Engineer: The antibody covers a patch of strands and an adjoining loop, rich in acidic side chains, on a Pseudomonas S1-like domain-containing RNA-binding protein.

The target sequence: MALVGRYNSLQIVKHTDFGLYLDGGADGEILLPNRYIPKDEPTEVEDWLNVFVYLDSEDKLIATTEKSKLQVGEFASLKVKD

The starting Fv: VH: EVQLVESGGGLVQPGGSLRLSCAASGFTSNNGWIHWVRQAPGKGLEWVAYITVDGKYTDYADSVKGRFTISADTSKNTAYLQMNSLRAEDTAVYYCSRRFTDPYTNKRQEYWGQGTLVTVSS VL: DIQMTQSPSSLSASVGDRVTITCRASQAIITRLAWYQQKPGKAPKLLIYAASRLQSGVPSRFSGSGSGTDFTLTISSLQPEDFATYYCQSMSGLYTFGQGTKVEIK

Predicted complex (target, then binder):
């Protein structure tokens, strides 16, 4: 299960033109957009990534590998999801 | 000792059905990905389907989609491939493999069974 | 759908030779490629994953390289046990195999 507003180790389950889908457990598949895909790690289906999970403007779960997101959105994301 | 054993192969007429089993033993992890890969006599390898050990994620090659169904029974450590509407071109040795990727190191472990022969002929 | 094309279809080589097998993907797959070895009557064996990562227990004479659409498996000094058929496989969500490359003794 993914924890909103935190980094999670999630498994890649699908590649698409839009990015990677990660297994969010009970939250379903979580998109990691193309621009956040790390260049220096394996990103095959079955591999794991450490990603920050937050809510977008439509209240959909989304992932990023960008560290600055954690500081900006941390409290707001948790309040919205709770 | 880790083992995968396929069973359920045999001779079947076109349009018929078979269920293959992939029984696992000696695994200490409850996660992983189970794949079926087939090889027609004298031909190359063809990926058929996968299922996660927990049964949550599945996918199929286009050549079998709609005819084959993959499933898992976690209590028996066994995956199944239900093959319906069989055709002559489904004749092959069917292998199962189980893959585990460590969530911390991303190191891969991969195990294969011995294969089971399916012959689709009138 | 991703198509994987291997070259050559077969080759003859002597023990000690350097062998190079290529694989081309119809679309870019980054480094999402595996190499397998198969001997007659046996299941395939994983050699290389993520294009260049050597699987545990595989001899260091095997190496992989490439990214995008063009990939290479190299055997630096061919051994008697290396006579087999080699397959590349896309790992980019579609698990398509190449047609195989048979390495035969000269």
């Amino acid at each position: 299960m993914a924890l909103v507003g935190r980094y999670n180790s999630l498994q890649i389950v699908k590649h698409t033109d839009f990015g990677l889908y990660l297994d969010g457990g009970a939250d379903g598949e979580i998109l990691l957009p193309n621009r956040y895909i790390p260049k220096d790690e394996p990103t095959e289906v079955e591999d794991w990534l450490n990603v920050f999970v937050y809510l977008d403007s439509e209240d959909k779960l989304i992932a990023t590998t960008e560290k600055s997101k954690l500081q900006v959105g941390e409290f707001a994301s948790l309040k919205v999801k709770d | 000792e880790v083992q995968l054993v396929e069973s359920g192969g045999g001779l079947v007429q076109p349009g018929g059905s078979l269920r293959l089993s992939c029984a696992a033993s000696g695994f200490t992890s409850n996660n992983g990905w189970i794949h079926w890969v087939r090889q027609a006599p004298g031909k190359g390898l063809e990926w058929v389907a996968y299922i996660t050990v927990d049964g949550k994620y599945t996918d199929y090659a286009d050549s079998v989609k709609g005819r084959f169904t993959i499933s898992a029974d976690t209590s028996k450590n066994t995956a199944y491939l239900q093959m319906n509407s069989l055709r002559a071109e489904d004749t092959a040795v069917y292998y199962c493999s189980r893959r585990f990727t460590d969530p911390y190191t991303n190191k891969r472990q991969e195990y294969w069974g011995q294969g089971t022969l399916v012959t689709v002929s009138s | 759908d991703i198509q994987m094309t291997q070259s050559p279809s077969s080759l003859s080589a002597s023990v000690g030779d350097r062998v190079t097998i290529t694989c081309r993907a119809s679309q870019a797959i980054i480094t999402r490629l595996a190499w397998y070895q198969q001997k007659p009557g046996k299941a395939p064996k994983l050699l290389i994953y993520a294009a260049s990562r050597l699987q545990s227990g595989v001899p260091s004479r095997f190496s992989g390289s490439g990214s995008g659409t063009d990939f290479t498996l190299t055997i630096s000094s061919l051994q008697p046990e290396d006579f087999a058929t080699y397959y590349c496989q896309s790992m980019s969500g579609l698990y398509t195999f190449g047609q195989g490359t048979k390495v035969e003794i000269k």

Analyst: Structures and binding effects here are inferred by computation rather than observed. Numbering is sequential along each chain. Binder residues are marked heavy or light, and the rest are the target's. The best design so far is the template for each trial.

Engineer: The first trial makes heavy S29D in CDR-H1 and heavy Q109T in CDR-H3. Neither position has a steady target contact. What happens?

Analyst: The pair is predicted to be beneficial and becomes the template. Both new residues stay off the target. Heavy Trp33 gains a hydrogen bond to Gln11 and light Ser92 loses one to His15, which leaves the gain unexplained.

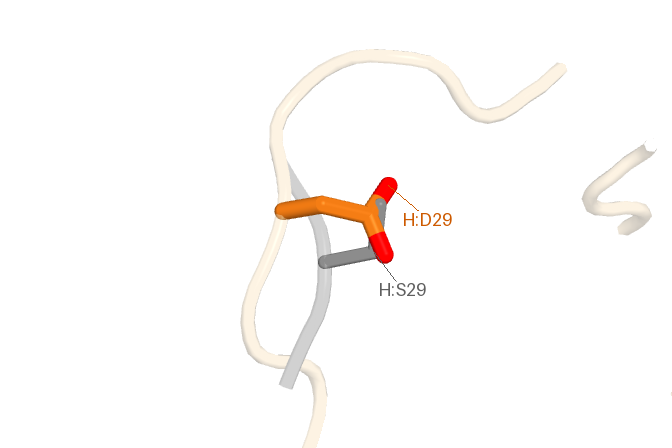
Heavy S29D has no target residue near enough to draw; close-ups show old side chains gray, new ones orange and target residues blue. Here and below, any dashes link polar atoms that lie close in one sampled model; the text goes by what most predictions agree on, which may be fewer bonds.

Engineer: What about heavy Y50F and Y57A in CDR-H2? Heavy Tyr50 grazes Val13, while heavy Tyr57 packs against Val13, Asp23 and Glu29 and hydrogen-bonds to Asp23.

Analyst: Predicted binding is far weaker, with no reliable placement of the antibody. Losing the heavy Tyr57 ring and hydroxyl is a plausible cause, though the changes aren't separated.

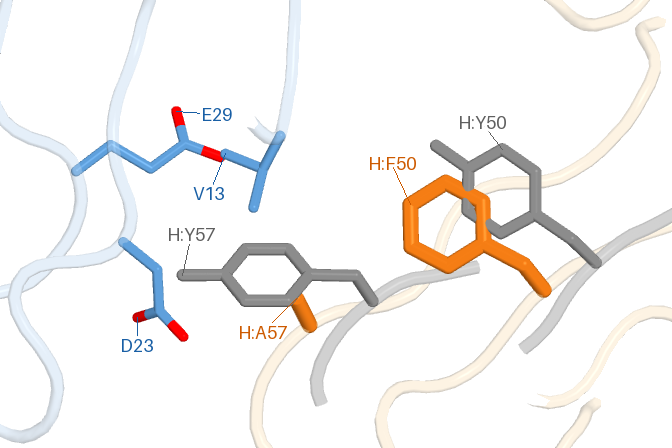
Heavy Y57A and Y50F, with target Val13, Asp23 and Glu29.

Engineer: Next are heavy W33V in CDR-H1 and light R53E in CDR-L2. The tryptophan covers Gln11, Val13, Val45 and Glu46, and the arginine rests on Pro42.

Analyst: This ranks far worse. The valine reaches only Glu46, and the glutamate makes no lasting contact. Reduced packing and added negative charge near an acidic loop may both contribute.

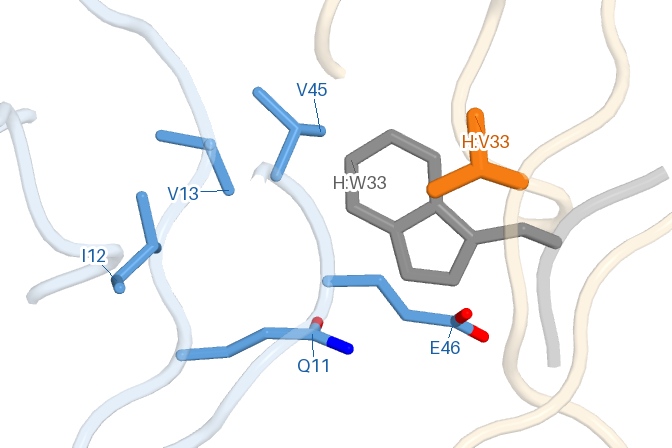
Heavy W33V, with target Gln11, Val13, Val45 and Glu46.

Engineer: And heavy W33M at that same site, with heavy N106L? The CDR-H3 asparagine packs against Asp47 and Trp48 and bonds to the Trp48 backbone.

Analyst: The pair is predicted to be neutral, so the template stays. Methionine keeps Val45 and Glu46, while leucine just brushes Trp48. A long, flexible side chain may replace enough of the tryptophan's packing.

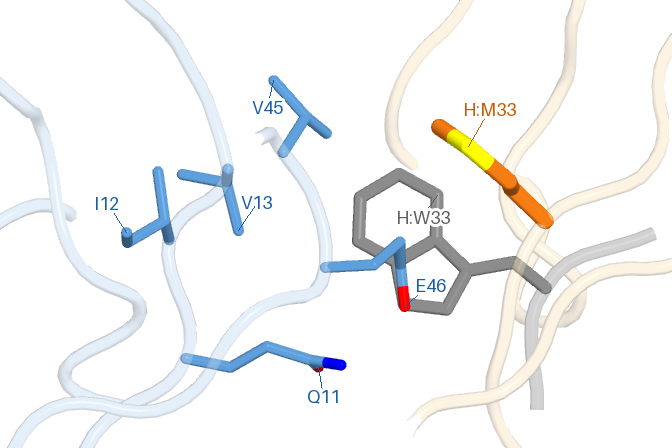
Heavy W33M, with target Gln11, Val13, Val45 and Glu46.

Engineer: Heavy Arg108 in CDR-H3 forms salt bridges with Glu44 and Asp47, and light Tyr95 in CDR-L3 hydrogen-bonds to Glu46. How do heavy R108N and light Y95D fare?

Analyst: The modelled interaction gets far weaker, and no dependable pose emerges. The changes remove a positive charge and add a negative one, which probably suits this acidic stretch poorly.

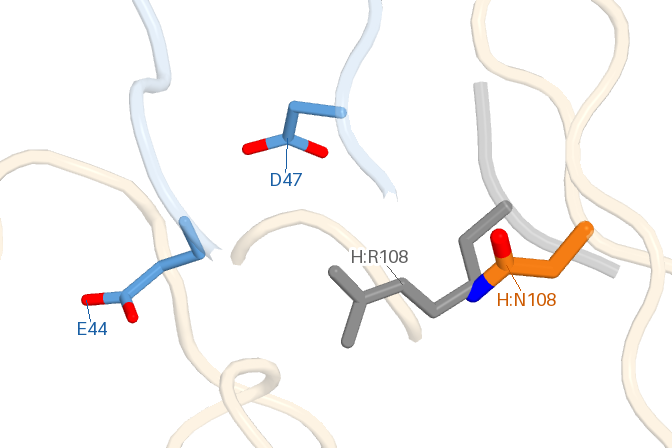
Heavy R108N, with target Glu44 and Asp47.

Engineer: Now heavy P103K and light R32I. The CDR-H3 proline lies against Trp48, its backbone bonded to Ser9. The CDR-L1 arginine packs against His15 and Glu44 and hydrogen-bonds to Thr43.

Analyst: That ranks worse. Lysine packs against Ser9 and Trp48, but isoleucine retains only Glu44. It lacks arginine's reach and polar tip, which may account for the loss.

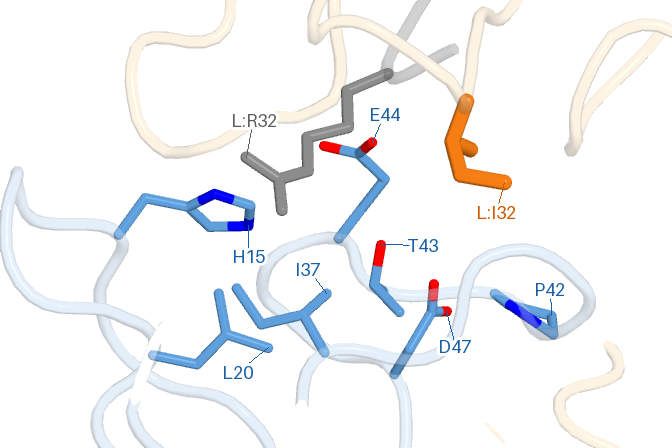
Light R32I, with target His15, Thr43 and Glu44.

Engineer: Consider heavy Y50G and light A50S. The tyrosine only skims Val13. The CDR-L2 alanine touches Pro42 and bonds to Glu44 through its backbone.

Analyst: This is expected to be a weaker binder. Serine adds a hydrogen bond to Glu44, but glycine contacts nothing, and heavy Trp33 loses Gln11 and Val13. The tyrosine may be propping up that tryptophan.

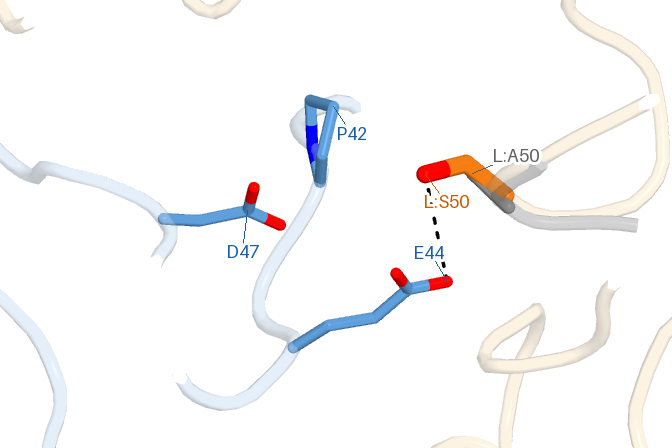
Light A50S, with target Pro42, Glu44 and Asp47.

Engineer: What of heavy R108S, at the arginine bridging Glu44 and Asp47, with light G93A, at a CDR-L3 glycine that grazes His15?

Analyst: Predicted binding is much weaker, without a trustworthy pose. Serine cannot make those salt bridges, the likely cause, though alanine could also strain the light-chain loop.

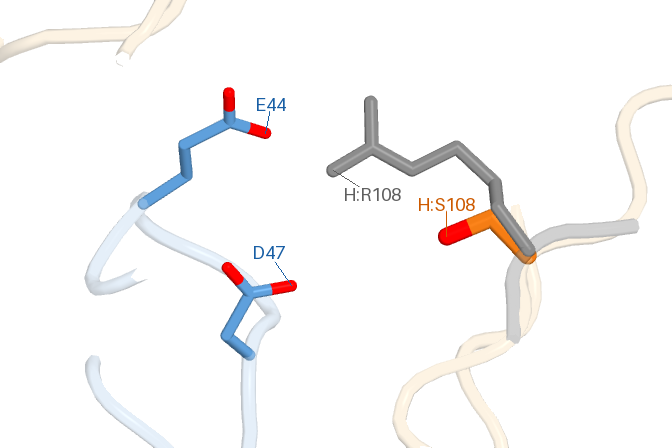
Heavy R108S, with target Glu44 and Asp47.

Engineer: Heavy T52S in CDR-H2 and light L94K in CDR-L3 replace residues with no steady hold on the target. Any effect?

Analyst: The design ranks better and becomes the template. Neither new residue makes steady contact, and the small shifts elsewhere don't explain the gain. Lysine's charge might complement the acidic surface from a distance.

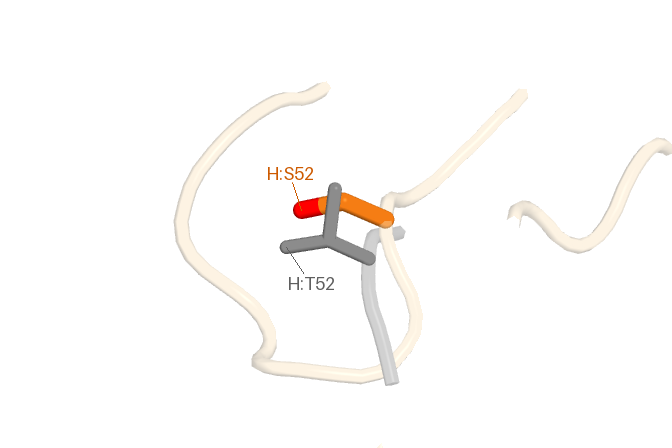
Heavy T52S, with no target residue close enough to draw.

Engineer: Then heavy N106D and light A50I? The asparagine bonds to the Trp48 backbone, and the alanine sits against Pro42.

Analyst: Together they are predicted to be deleterious. Isoleucine still meets Pro42, but aspartate loses contact. Since leucine was tolerated at heavy 106, repulsion from Asp47 or crowding by isoleucine seems likelier than the lost bond alone.

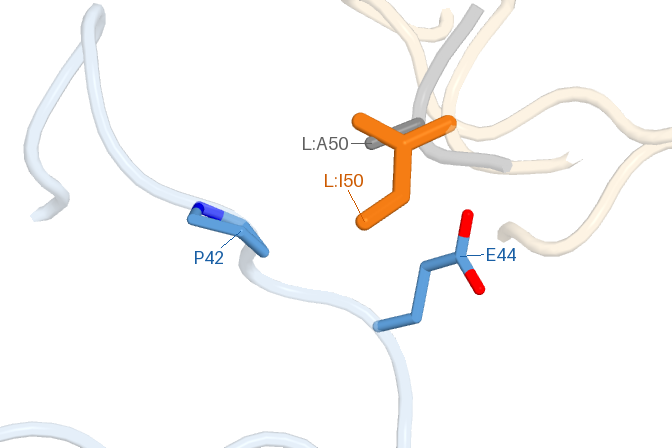
Light A50I, with target Pro42 and Glu44.

Engineer: Next come heavy P103V, where proline contacts Ser9 and Trp48, and light M91A in CDR-L3, where methionine packs against Glu44.

Analyst: The modelled interaction gets stronger, and both changes carry forward. Valine keeps Trp48, though not the Ser9 bond, and alanine keeps Glu44. The light Gly93 backbone now bonds to His15, and heavy Thr101 packs against Glu46, so the loops may settle more comfortably.

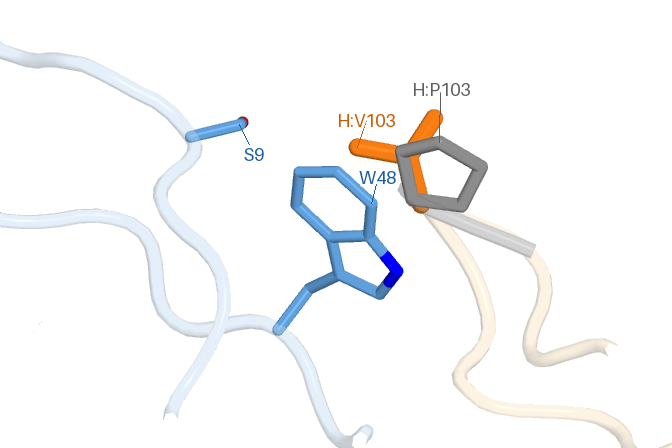
Heavy P103V, with target Ser9 and Trp48.

Engineer: What if heavy V103I, at the valine on Trp48, accompanies heavy R108T, at the arginine paired with Glu44 and Asp47?

Analyst: That ranks much worse. Isoleucine touches both Ser9 and Trp48, while threonine has no stable contact. The missing salt bridges probably outweigh any extra packing.

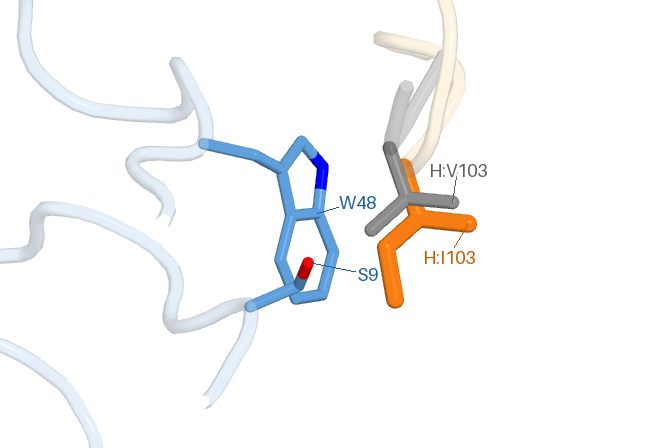
Heavy V103I, with target Ser9 and Trp48.

Engineer: How about heavy T101H and light A91K? The CDR-H3 threonine packs against Glu46 and Trp48, its backbone bonded to Trp48. The alanine touches Glu44.

Analyst: Predicted binding is stronger, making this the template. Histidine keeps the backbone bond and adds hydrogen bonds to Glu46 and Asp47. Lysine packs against Glu44 without a salt bridge. A hydrogen-bond donor and a positive charge both plausibly suit these carboxylates, so neither gets sole credit.

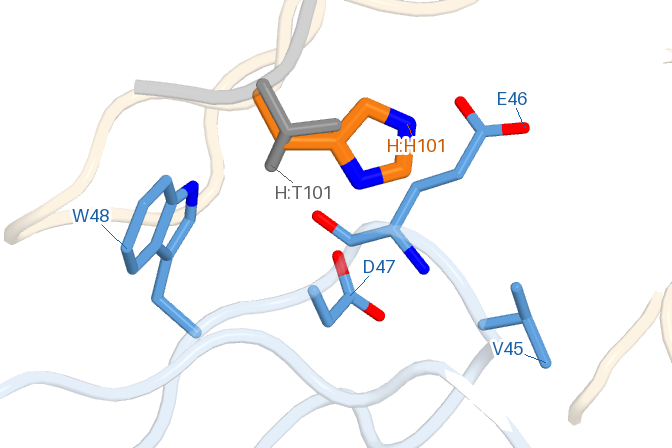
Heavy T101H, with target Glu46, Asp47 and Trp48.

Engineer: Now light R53F and Y95D. The arginine packs against Pro42 and bonds to the Asp40 backbone, while the tyrosine at this point only brushes Val45 and Glu46.

Analyst: The pair ranks about the same and isn't kept. Phenylalanine preserves the Pro42 packing, which may be enough, and aspartate makes no steady contact. Its tolerance here points toward heavy R108N as the trouble in their earlier pairing, although the template differs.

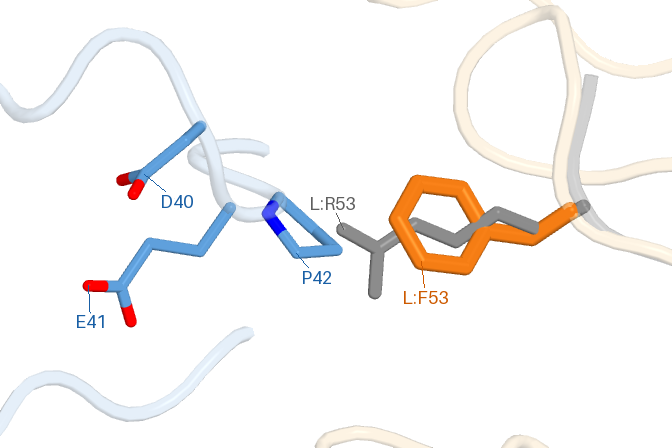
Light R53F, with target Asp40, Glu41 and Pro42.

Engineer: And heavy R108F with light R32S? The heavy arginine bridges Glu44 and Asp47. The light one hydrogen-bonds to His15 and Thr43 and packs against Glu44.

Analyst: This is expected to be a far weaker binder. Phenylalanine finds no steady partner, serine holds only Glu44, and heavy His101 loses Glu46. Removing both positive charges likely loosens the grip on the acidic loop.

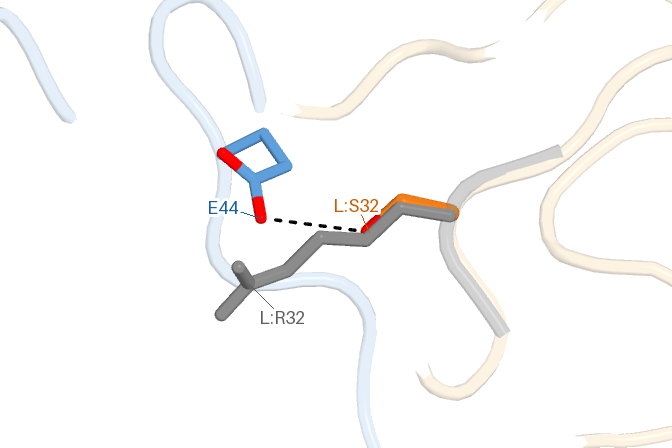
Light R32S, with target Glu44 and the old binder laid onto the new pose.

Engineer: What about heavy W33F and V103P? The tryptophan spans Gln11, Val13, Val45 and Glu46, and the valine touches Trp48.

Analyst: They are predicted to be strongly deleterious. Phenylalanine keeps only Val45 and Glu46, proline misses Trp48, and heavy His101 loses Glu46. Methionine was tolerated with similar contacts, and proline served earlier templates, so neither alone is an obvious cause. Proline may fit poorly near the new histidine.

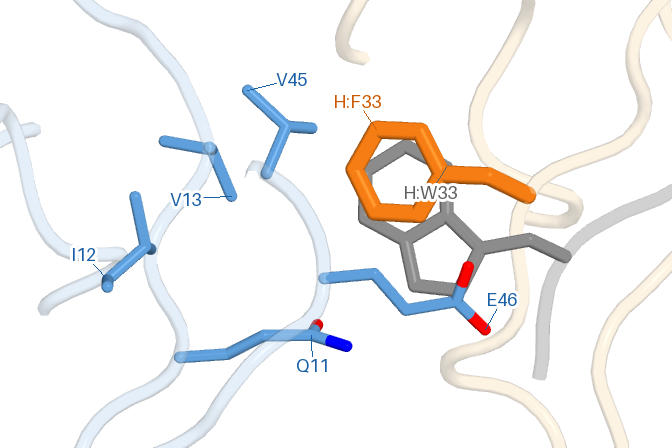
Heavy W33F, with target Gln11, Val13, Val45 and Glu46.

Engineer: Take heavy Y57V and R108H. The tyrosine packs against Val13 and hydrogen-bonds to Asp23, and the arginine pairs with Glu44 and Asp47.

Analyst: Predicted binding is far weaker, and no convincing pose forms. Valine lacks the ring and hydroxyl, and histidine is shorter than arginine and mostly uncharged. Either loss could be responsible.

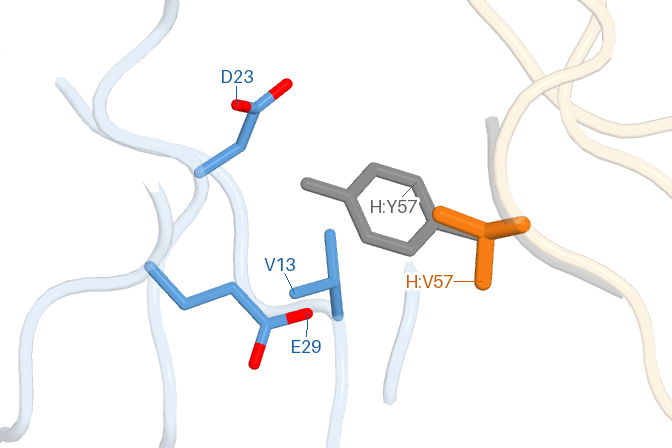
Heavy Y57V, with target Val13, Asp23 and Glu29 and the variant laid onto the earlier design's pose.

Engineer: Which design is best overall?

Analyst: The template from trial 13, which ranks far better than the start and has a confidently modelled interface. It carries heavy S29D, T52S, T101H, P103V and Q109T, plus light M91K and L94K.

Its sequence: VH: EVQLVESGGGLVQPGGSLRLSCAASGFTDNNGWIHWVRQAPGKGLEWVAYISVDGKYTDYADSVKGRFTISADTSKNTAYLQMNSLRAEDTAVYYCSRRFHDVYTNKRTEYWGQGTLVTVSS VL: DIQMTQSPSSLSASVGDRVTITCRASQAIITRLAWYQQKPGKAPKLLIYAASRLQSGVPSRFSGSGSGTDFTLTISSLQPEDFATYYCQSKSGKYTFGQGTKVEIK

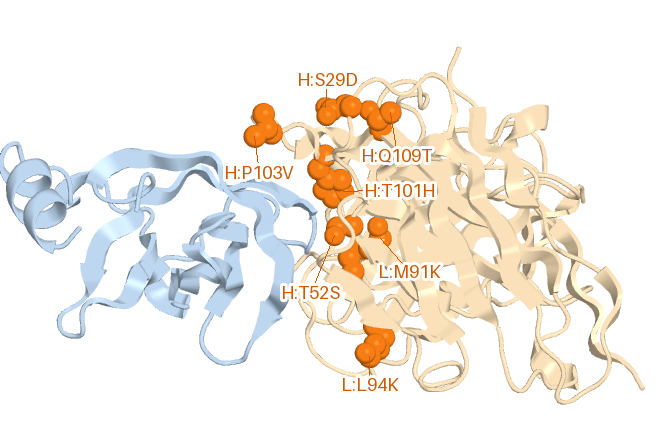
The final complex, with the target pale blue, the binder pale orange and side chains that differ from the start as orange spheres.

Engineer: So what does this target want from a binder?

Analyst: The predictions favor positive charge and hydrogen-bond donors facing Glu44, Glu46 and Asp47. Heavy Arg108 is the clearest case, since every trial replacing it ranks far worse, though always with a second change. Heavy His101 and light Lys91 suit the same stretch, and light Arg32 supplies the reach to His15 and Thr43.

They also favor tryptophan, or possibly methionine, at heavy 33 over Val45 and Glu46, tyrosine at heavy 57 against Val13 and Asp23, and a compact nonpolar residue at heavy 103 on Trp48. Heavy Tyr50 and light Ala50 look worth keeping.

The predictions argue against shortening the interface arginines at heavy 108 and light 32, or stripping the heavy-chain aromatics down to small side chains. Acidic residues at heavy 106 and light 53 are also suspect, although aspartate appears tolerated at heavy 29 and light 95, where it stays off the target.